The target was a PAAR domain-containing protein from an unclassified Massilia.

Target sequence: MPDRFYMTLGATTTAGGEVTSASSLTAIDGAAIALEGDTVSCPRCLSDGVIAPDGPRLDVAHEGRQYALDGDLCLCKCNPPPRLVAVQTRSGQRVEA

Starting nanobody, numbered sequentially along the chain: QVQLVESGGGLVQPGGSLRLSCVASGFTEDTLTMNWFRQAPGKEREFVAGVVVFTGSTYYADSVKGRFTVSRDDAKNTVYLQMNSLKPEDTGVYYCKRLDYPSLKVLWGQGTQVTVSS

Predicted structure:
Amino acid sequence: MPDRFYMTLGATTTAGGEVTSASSLTAIDGAAIALEGDTVSCPRCLSDGVIAPDGPRLDVAHEGRQYALDGDLCLCKCNPPPRLVAVQTRSGQRVEA
Amino acid sequence: QVQLVESGGGLVQPGGSLRLSCVASGFTEDTLTMNWFRQAPGKEREFVAGVVVFTGSTYYADSVKGRFTVSRDDAKNTVYLQMNSLKPEDTGVYYCKRLDYPSLKVLWGQGTQVTVSS
Repeated sequence: MPDRFYMTLGATTTAGGEVTSASSLTAIDGAAIALEGDTVSCPRCLSDGVIAPDGPRLDVAHEGRQYALDGDLCLCKCNPPPRLVAVQTRSGQRVEA
Repeated sequence: QVQLVESGGGLVQPGGSLRLSCVASGFTEDTLTMNWFRQAPGKEREFVAGVVVFTGSTYYADSVKGRFTVSRDDAKNTVYLQMNSLKPEDTGVYYCKRLDYPSLKVLWGQGTQVTVSS
């Protein structure tokens, strides 16, 4: 069972935001997996954010960009940044805490 | 002309340490993340370690966590990788990678060889 789930287009943040772009070529249940640098809306600070990695992950990447995982950061104007919240629990990375 | 230049590679015994440097020049956009990747013979290039420039947060591949540390010297536009407790499986060419913001262009350095062998 994965410890960190992949973030997909339309998934949420702890601040009520949503992932608005997903640049990978892989989808889960019809929603593409997002990468670092993909965009996220944020209704809390009313700014658009970008996904940035946080925490352990496997050594895989999509053309040099990290796959977005639950718990990664939404770098918007909020301080601290909101965290990404996965909407699916079928696929992810098995990493040690 | 935009460039990433790695240095600091070499031959080291198991259990040893090396410090890699990556000097960036010629960029006109901000940097979102800087990463280290590595490629062993016959294998795909794999992620090793990274830093989010705006926050200073660092993140690591599971296989190197606790042994490798990323740091920065912004005055010199340089990112470092301190590699401790090196193992033969750490052998490979280490690449610096930059992700630009807002264009999200990926640029790679030419690499520096690290060989961990008795």

All structures and effects on binding described here were computed, not measured.

## Variant 1: Y59→S

Y59→S, in the nanobody's CDR2, was predicted to be very harmful. The tyrosine had rested against target P53, and with serine the nanobody could no longer be placed reliably on the target. Aromatic rings pair well with proline, and serine probably offered too little surface to stand in. The starting design was kept.

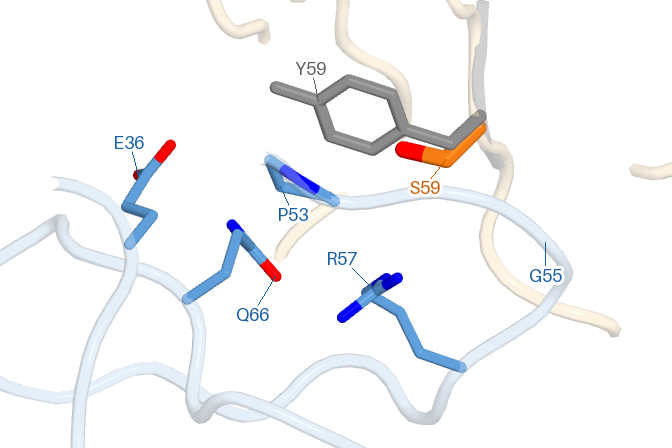
Y59→S laid onto the earlier pose, with the old side chain in gray, the new one in orange, and target E36, P53, G55, R57 and Q66 in blue. Each close-up shows one of several predicted models, with close polar atoms joined by dashes; the text counts only contacts that most of the models share.

## Variant 2: L99→F

In CDR3, L99→F was also predicted to be strongly harmful and was dropped. Leucine had lain against target E36 and R65, whose charged tips sit on hydrocarbon stems that can accommodate a nonpolar neighbour. The variant had no dependable binding position, perhaps because a broad, rigid ring fitted those stems poorly.

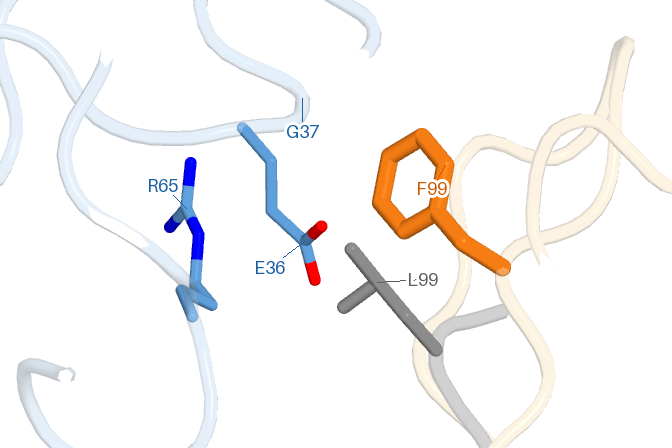
L99→F beside target E36, G37 and R65.

## Variant 3: V52→I

The prediction for V52→I in CDR2 was severely harmful. Valine had touched target A52, whereas the isoleucine complex was too uncertain to read. The mutation added only one methylene group, which suggested there was little spare room here. Valine stayed.

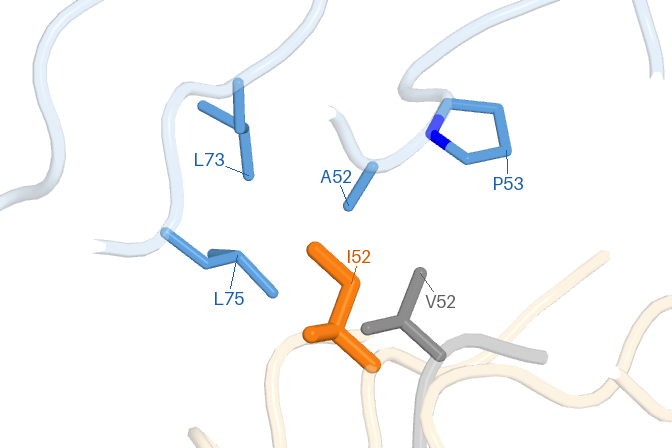
V52→I with target A52, P53, L73 and L75.

## Variant 4: L99→N

L99→N was computed to be very harmful and was discarded. No clear arrangement replaced the one in which leucine met target E36 and R65. Asparagine is close to leucine in size but polar, so it may have been a poor cover for the stems of those residues.

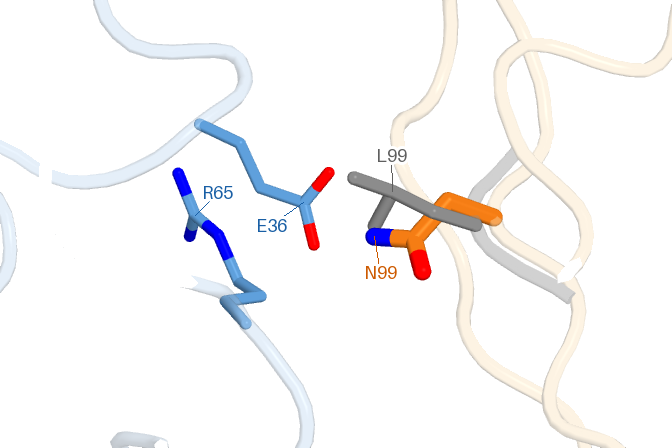
L99→N superimposed on the earlier pose, near target E36 and R65.

## Variant 5: D100→E

D100→E in CDR3 was predicted to be helpful, and this variant became the best design so far. The mutation kept the negative charge and lengthened the side chain by one carbon. Neither residue made a persistent contact with the target, so the contacts did not explain the gain.

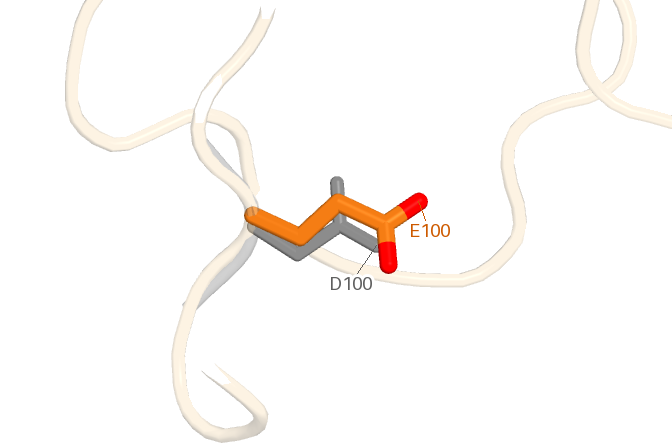
D100→E, with no target residue near enough to be drawn.

## Variant 6: L99→I

Added to the design carrying E100, L99→I was predicted to be highly harmful and was not kept. Leucine had still sat against target E36 and R65, but its isomer left the docking uncertain. Isoleucine branches closer to the backbone, a shape that may not have suited the interface as it was then arranged.

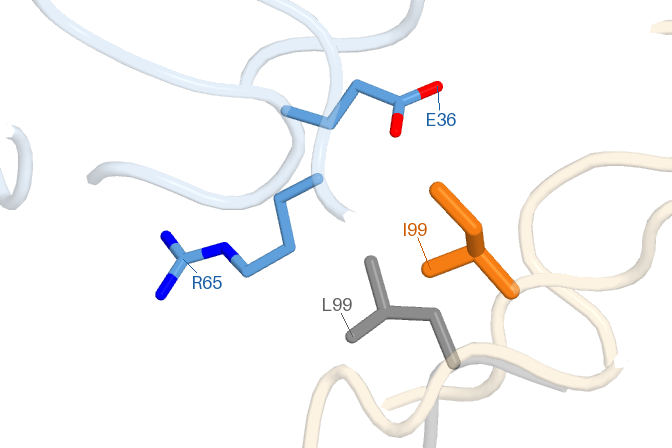
L99→I next to target E36 and R65.

## Variant 7: F54→Q

F54→Q in CDR2 came out as helpful in the prediction and joined E100 in the best design so far. Phenylalanine had found no lasting partner on the target, and glutamine only grazed target L75. So faint a contact explained little, although replacing an unused hydrophobic ring with a polar group may have suited the edge of the interface.

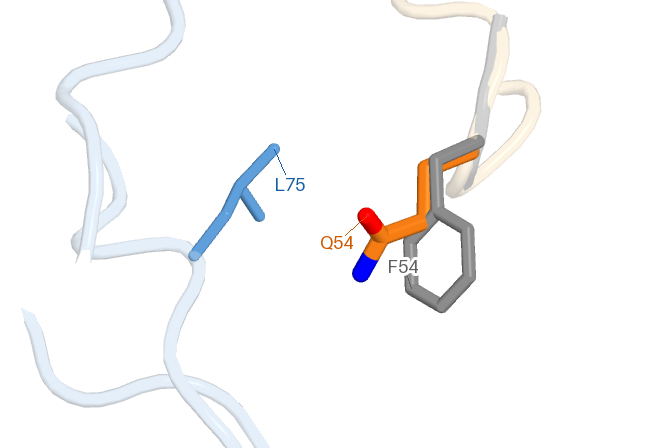
F54→Q near target L75.

## Variant 8: Y59→M

Y59→M was predicted to be very harmful, so tyrosine remained. By this stage the ring lay against both target P53 and Q66, and methionine gave no trustworthy complex. Taken with the serine variant, this suggested that the site called for tyrosine's ring, its hydroxyl or both, and that a flexible hydrophobic chain was not enough.

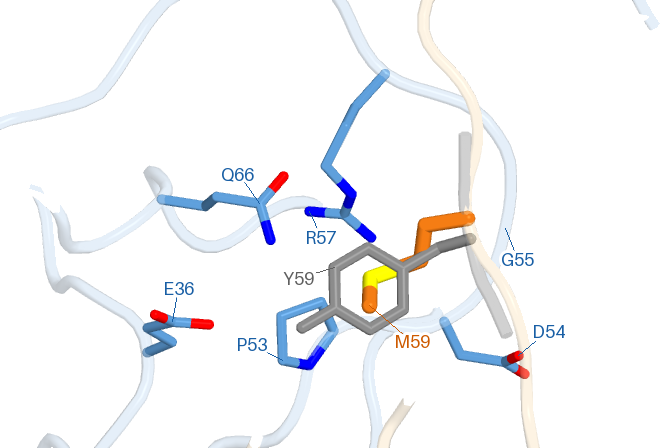
Y59→M among target E36, P53, D54, G55, R57 and Q66.

## Variant 9: T33→I + L99→A

Together, T33→I + L99→A were predicted to be severely harmful, and neither was retained. T33 in CDR1 had hydrogen-bonded to target E36, while L99 had covered target E36 and R65. The pair removed the bonding hydroxyl and most of the leucine side chain, and the nanobody's placement became unreliable. Either loss could have been responsible.

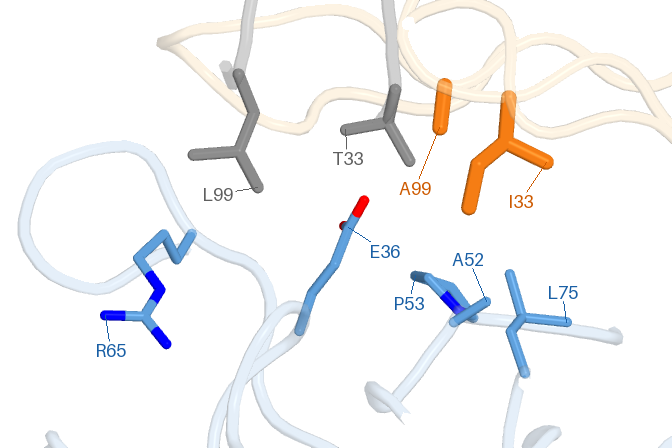
T33→I + L99→A with target E36, A52, P53, R65 and L75.

## Variant 10: Y101→F + V106→L

The CDR3 pair Y101→F + V106→L was predicted to be harmless, but brought no gain and was not adopted. Phenylalanine met target V50 as tyrosine had, suggesting that this contact did not need the hydroxyl. Leucine kept valine's contact with target R65 and also reached target G64, while nanobody L104 lost touch with target R65. These small changes may have balanced out.

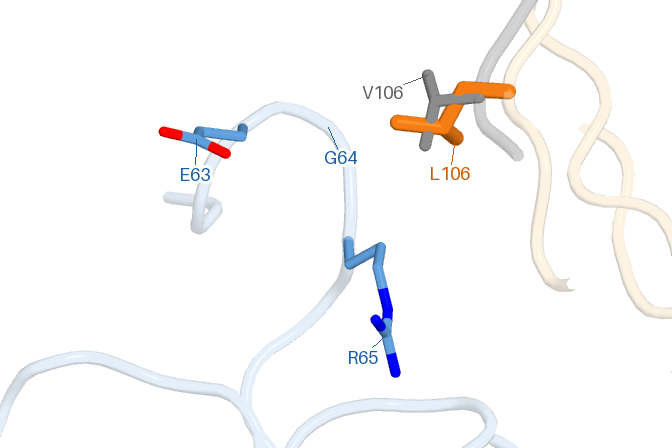
V106→L beside target E63, G64 and R65.

## Variant 11: T55→S + V106→P

T55→S + V106→P had a strongly harmful predicted effect and was set aside. In CDR2, T55 had brushed target L73 and L75, and serine brushed only the former. Proline at 106 traded valine's contact with target R65 for target G64. Further away, target Q66 lost its hydrogen bond with nanobody N35 and its contact with nanobody Y59. Proline's constrained backbone might have disturbed the wider fit, but neither mutation was tested alone.

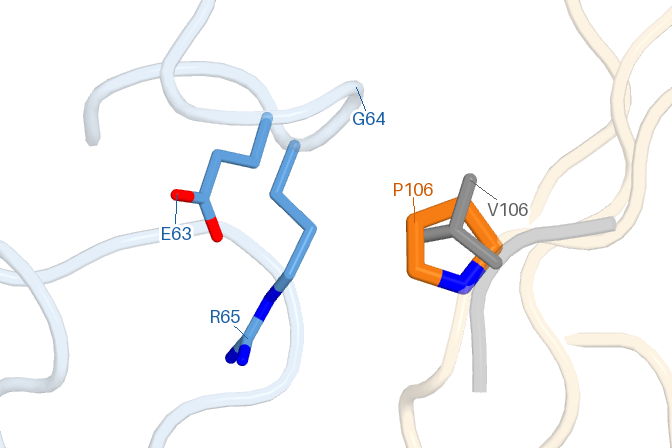
V106→P beside target E63, G64 and R65.

## Variant 12: L32→I + N35→M

In CDR1, L32→I + N35→M was predicted to be helpful, and both mutations entered the best design so far. L32 had only skimmed target G37, V50, I51 and L75, whereas isoleucine settled against target A52. Methionine gave up asparagine's hydrogen bond to target Q66 and instead lay along target P53 and Q66.

The nanobody also shifted on the target. Its T33 gained a contact with target P53, and its framework F37 moved from target A61 and G64 to target D59 and Q66. Nanobody E46 no longer sat near the like charge of target D59. Closer nonpolar contact and reduced repulsion could both have contributed, and the gain could not be assigned to either mutation alone.

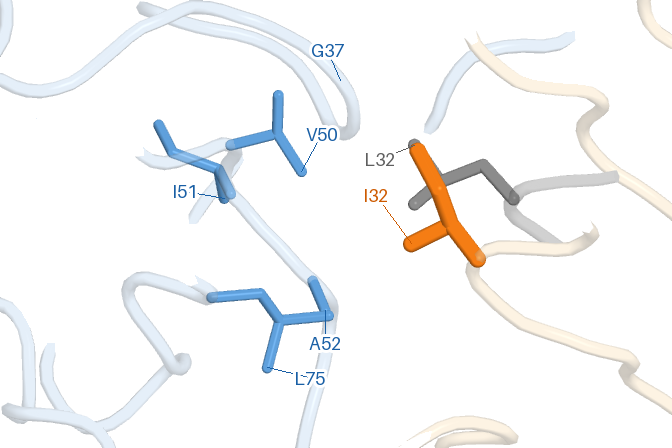
L32→I with target G37, V50, I51, A52 and L75.

## Variant 13: L99→I

Tried again on the shifted design, L99→I was now predicted to be harmless, though with no advantage, so leucine stayed. Isoleucine preserved the contacts with target E36 and R65, while nanobody F37 lost its contact with target Q66. The same mutation had been highly harmful in the prediction for variant 6, so the new surroundings apparently accommodated its branching better. A substitution's effect can depend on the rest of the design.

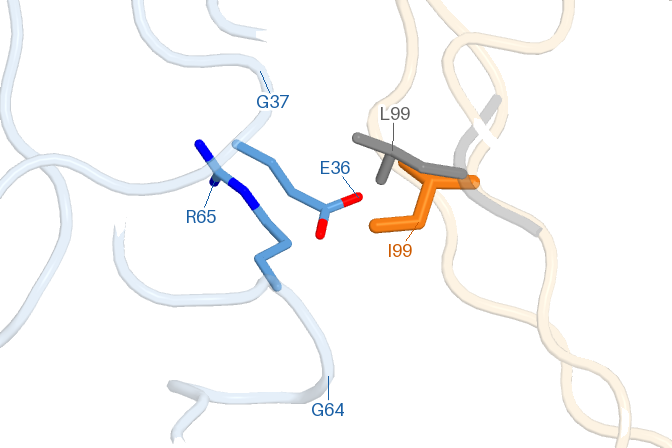
L99→I near target E36, G37, G64 and R65.

## Variant 14: M35→W + V52→F

M35→W + V52→F was computed to be very harmful and went no further. M35 had fitted against target P53 and Q66, and V52 now lay against target D54, L73 and L75. With two bulky aromatics in their place, no convincing complex emerged. Crowding was a plausible cause, at either position or both.

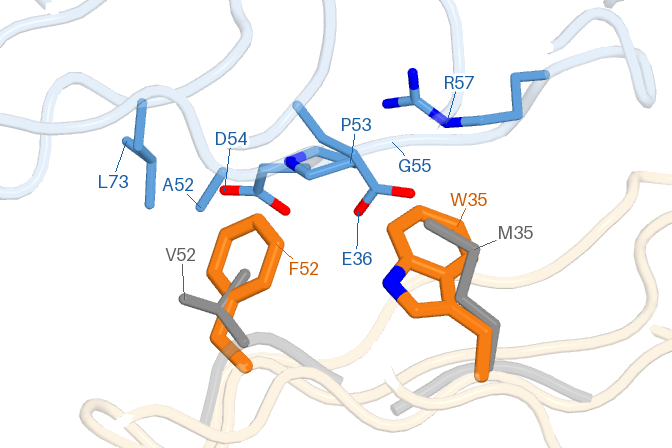
M35→W + V52→F laid onto the earlier pose, with target E36, A52, P53, D54, G55, R57 and L73.

## Variant 15: T55→Y + S57→K

The predicted effect of T55→Y + S57→K in CDR2 was harmless, and the best design so far stood unchanged. Tyrosine kept threonine's contact with target P81, added target L75 and hydrogen-bonded to the backbone of target C78. Lysine replaced serine's hydrogen bond to target D54 with a salt bridge, but brought its positive charge close to target R83. Nanobody V52 and Q54 also lost their respective contacts with target D54 and L75. These costs may have cancelled the new interactions.

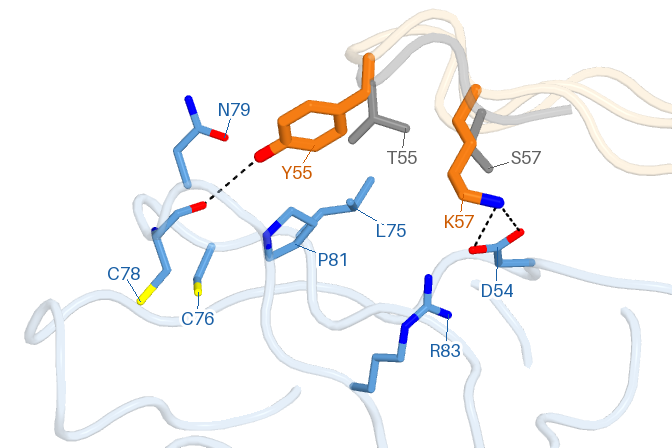
T55→Y + S57→K with target D54, L75, C78, P81 and R83.

## Variant 16: Y59→H

Y59→H was predicted to be strongly harmful and was rejected. Tyrosine now spanned target P53, D54 and G55 and hydrogen-bonded to the backbone of target P53, while histidine reached only target G55. Nanobody T33, F47 and V52 also lost contact with target P53, P56 and D54, respectively. As with serine and methionine, the replacement seemed unable to match the reach and broad face of tyrosine.

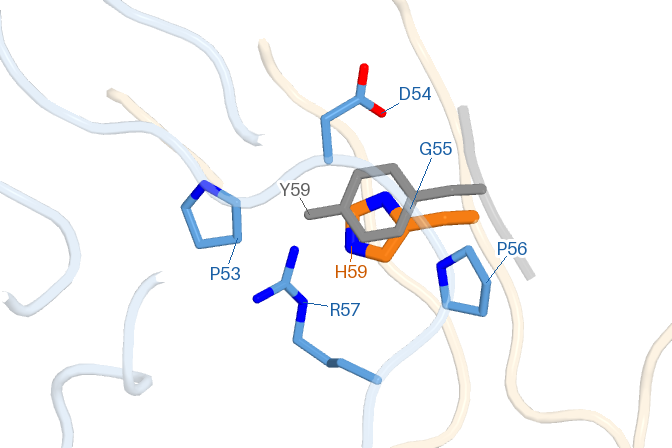
Y59→H along target P53, D54, G55, P56 and R57.

## Variant 17: T33→V

For T33→V, the prediction was very harmful, and threonine was retained. It had hydrogen-bonded to target E36 and rested on target P53, whereas valine made only glancing contact with target A52 and P53. Nanobody F37 and Q54 also parted from target Q66 and L75, respectively, but each of those losses had occurred in a variant predicted to be harmless. Because valine resembles threonine with a methyl in place of the hydroxyl, the missing hydrogen bond was the likeliest cause.

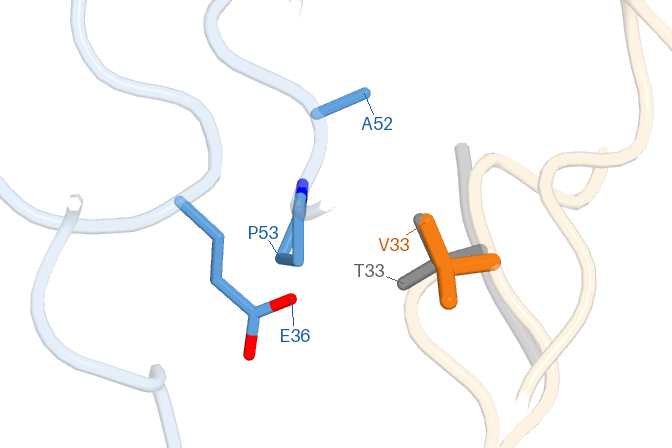
T33→V with target E36, A52 and P53.

## Variant 18: T55→P

T55→P was predicted to be severely harmful and was not carried forward. Threonine had sat against target P81, while proline only brushed target L73 and P81. Nearby, nanobody Q54 lost its contact with target L75, and nanobody S57 its hydrogen bond to target D54. Proline restricts the backbone and lacks an amide hydrogen, so it may have reshaped CDR2 at a position that had accommodated the much larger tyrosine alongside K57.

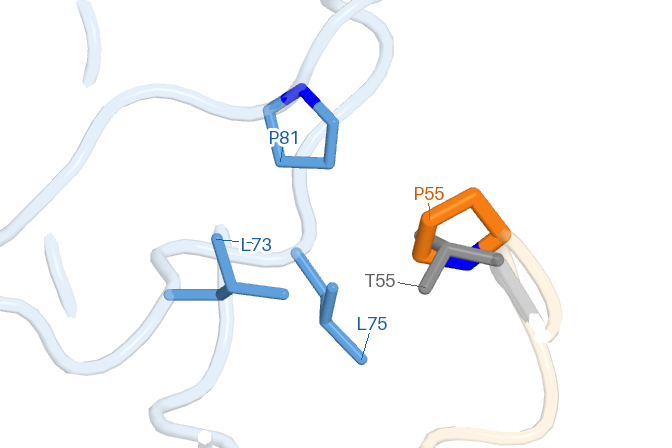
T55→P near target L73, L75 and P81.

## The resulting design

The best design overall was variant 12, which carried L32→I + N35→M + F54→Q + D100→E. It was predicted to be a far better binder than the starting nanobody, and its interface was modelled with confidence.

Final sequence: QVQLVESGGGLVQPGGSLRLSCVASGFTEDTITMMWFRQAPGKEREFVAGVVVQTGSTYYADSVKGRFTVSRDDAKNTVYLQMNSLKPEDTGVYYCKRLEYPSLKVLWGQGTQVTVSS

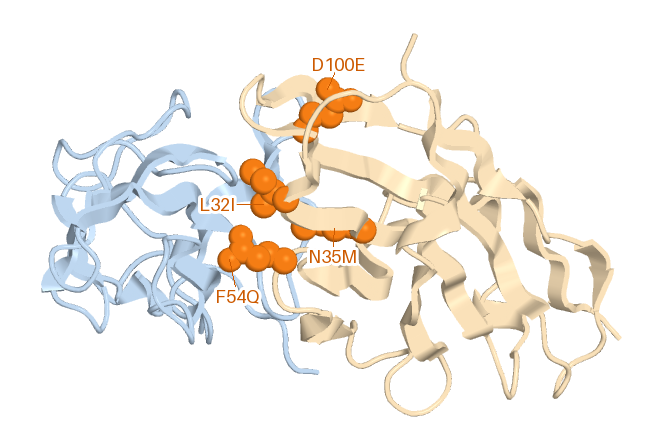
The whole final complex, with the target in pale blue, the nanobody in pale orange and the side chains that differ from the start as orange spheres.

## What the predictions favored

Along the target's P53 to G55 loop, the predictions favored tyrosine at nanobody position 59, supported by a compact V52 and a hydrogen bond from S57 to target D54. They also favored the nanobody's nonpolar pair I32 and M35 against target A52, P53 and Q66. In the framework, F37 and F47 covered target P56, R57, D59 and Q66, and nanobody R45 formed a salt bridge with target D59, though none of these three was varied.

Around target E36, the favored nanobody offered a hydroxyl at 33, a salt bridge from the untested K97, and a leucine-sized aliphatic side chain at 99 that also met target R65. Nanobody Y101, L104 and V106 extended the contact to target V50, G37 and G64. Glutamine at 54 and glutamate at 100 were preferred to the starting residues, without a clear explanation from the contacts.

The nanobody changes to avoid, by these predictions, were replacing Y59, removing the hydroxyl at 33, enlarging V52, placing an aromatic or polar residue at 99, and introducing proline at 55. Tryptophan at 35, alanine at 99 and proline at 106 were also suspect, although each was tried only alongside another mutation.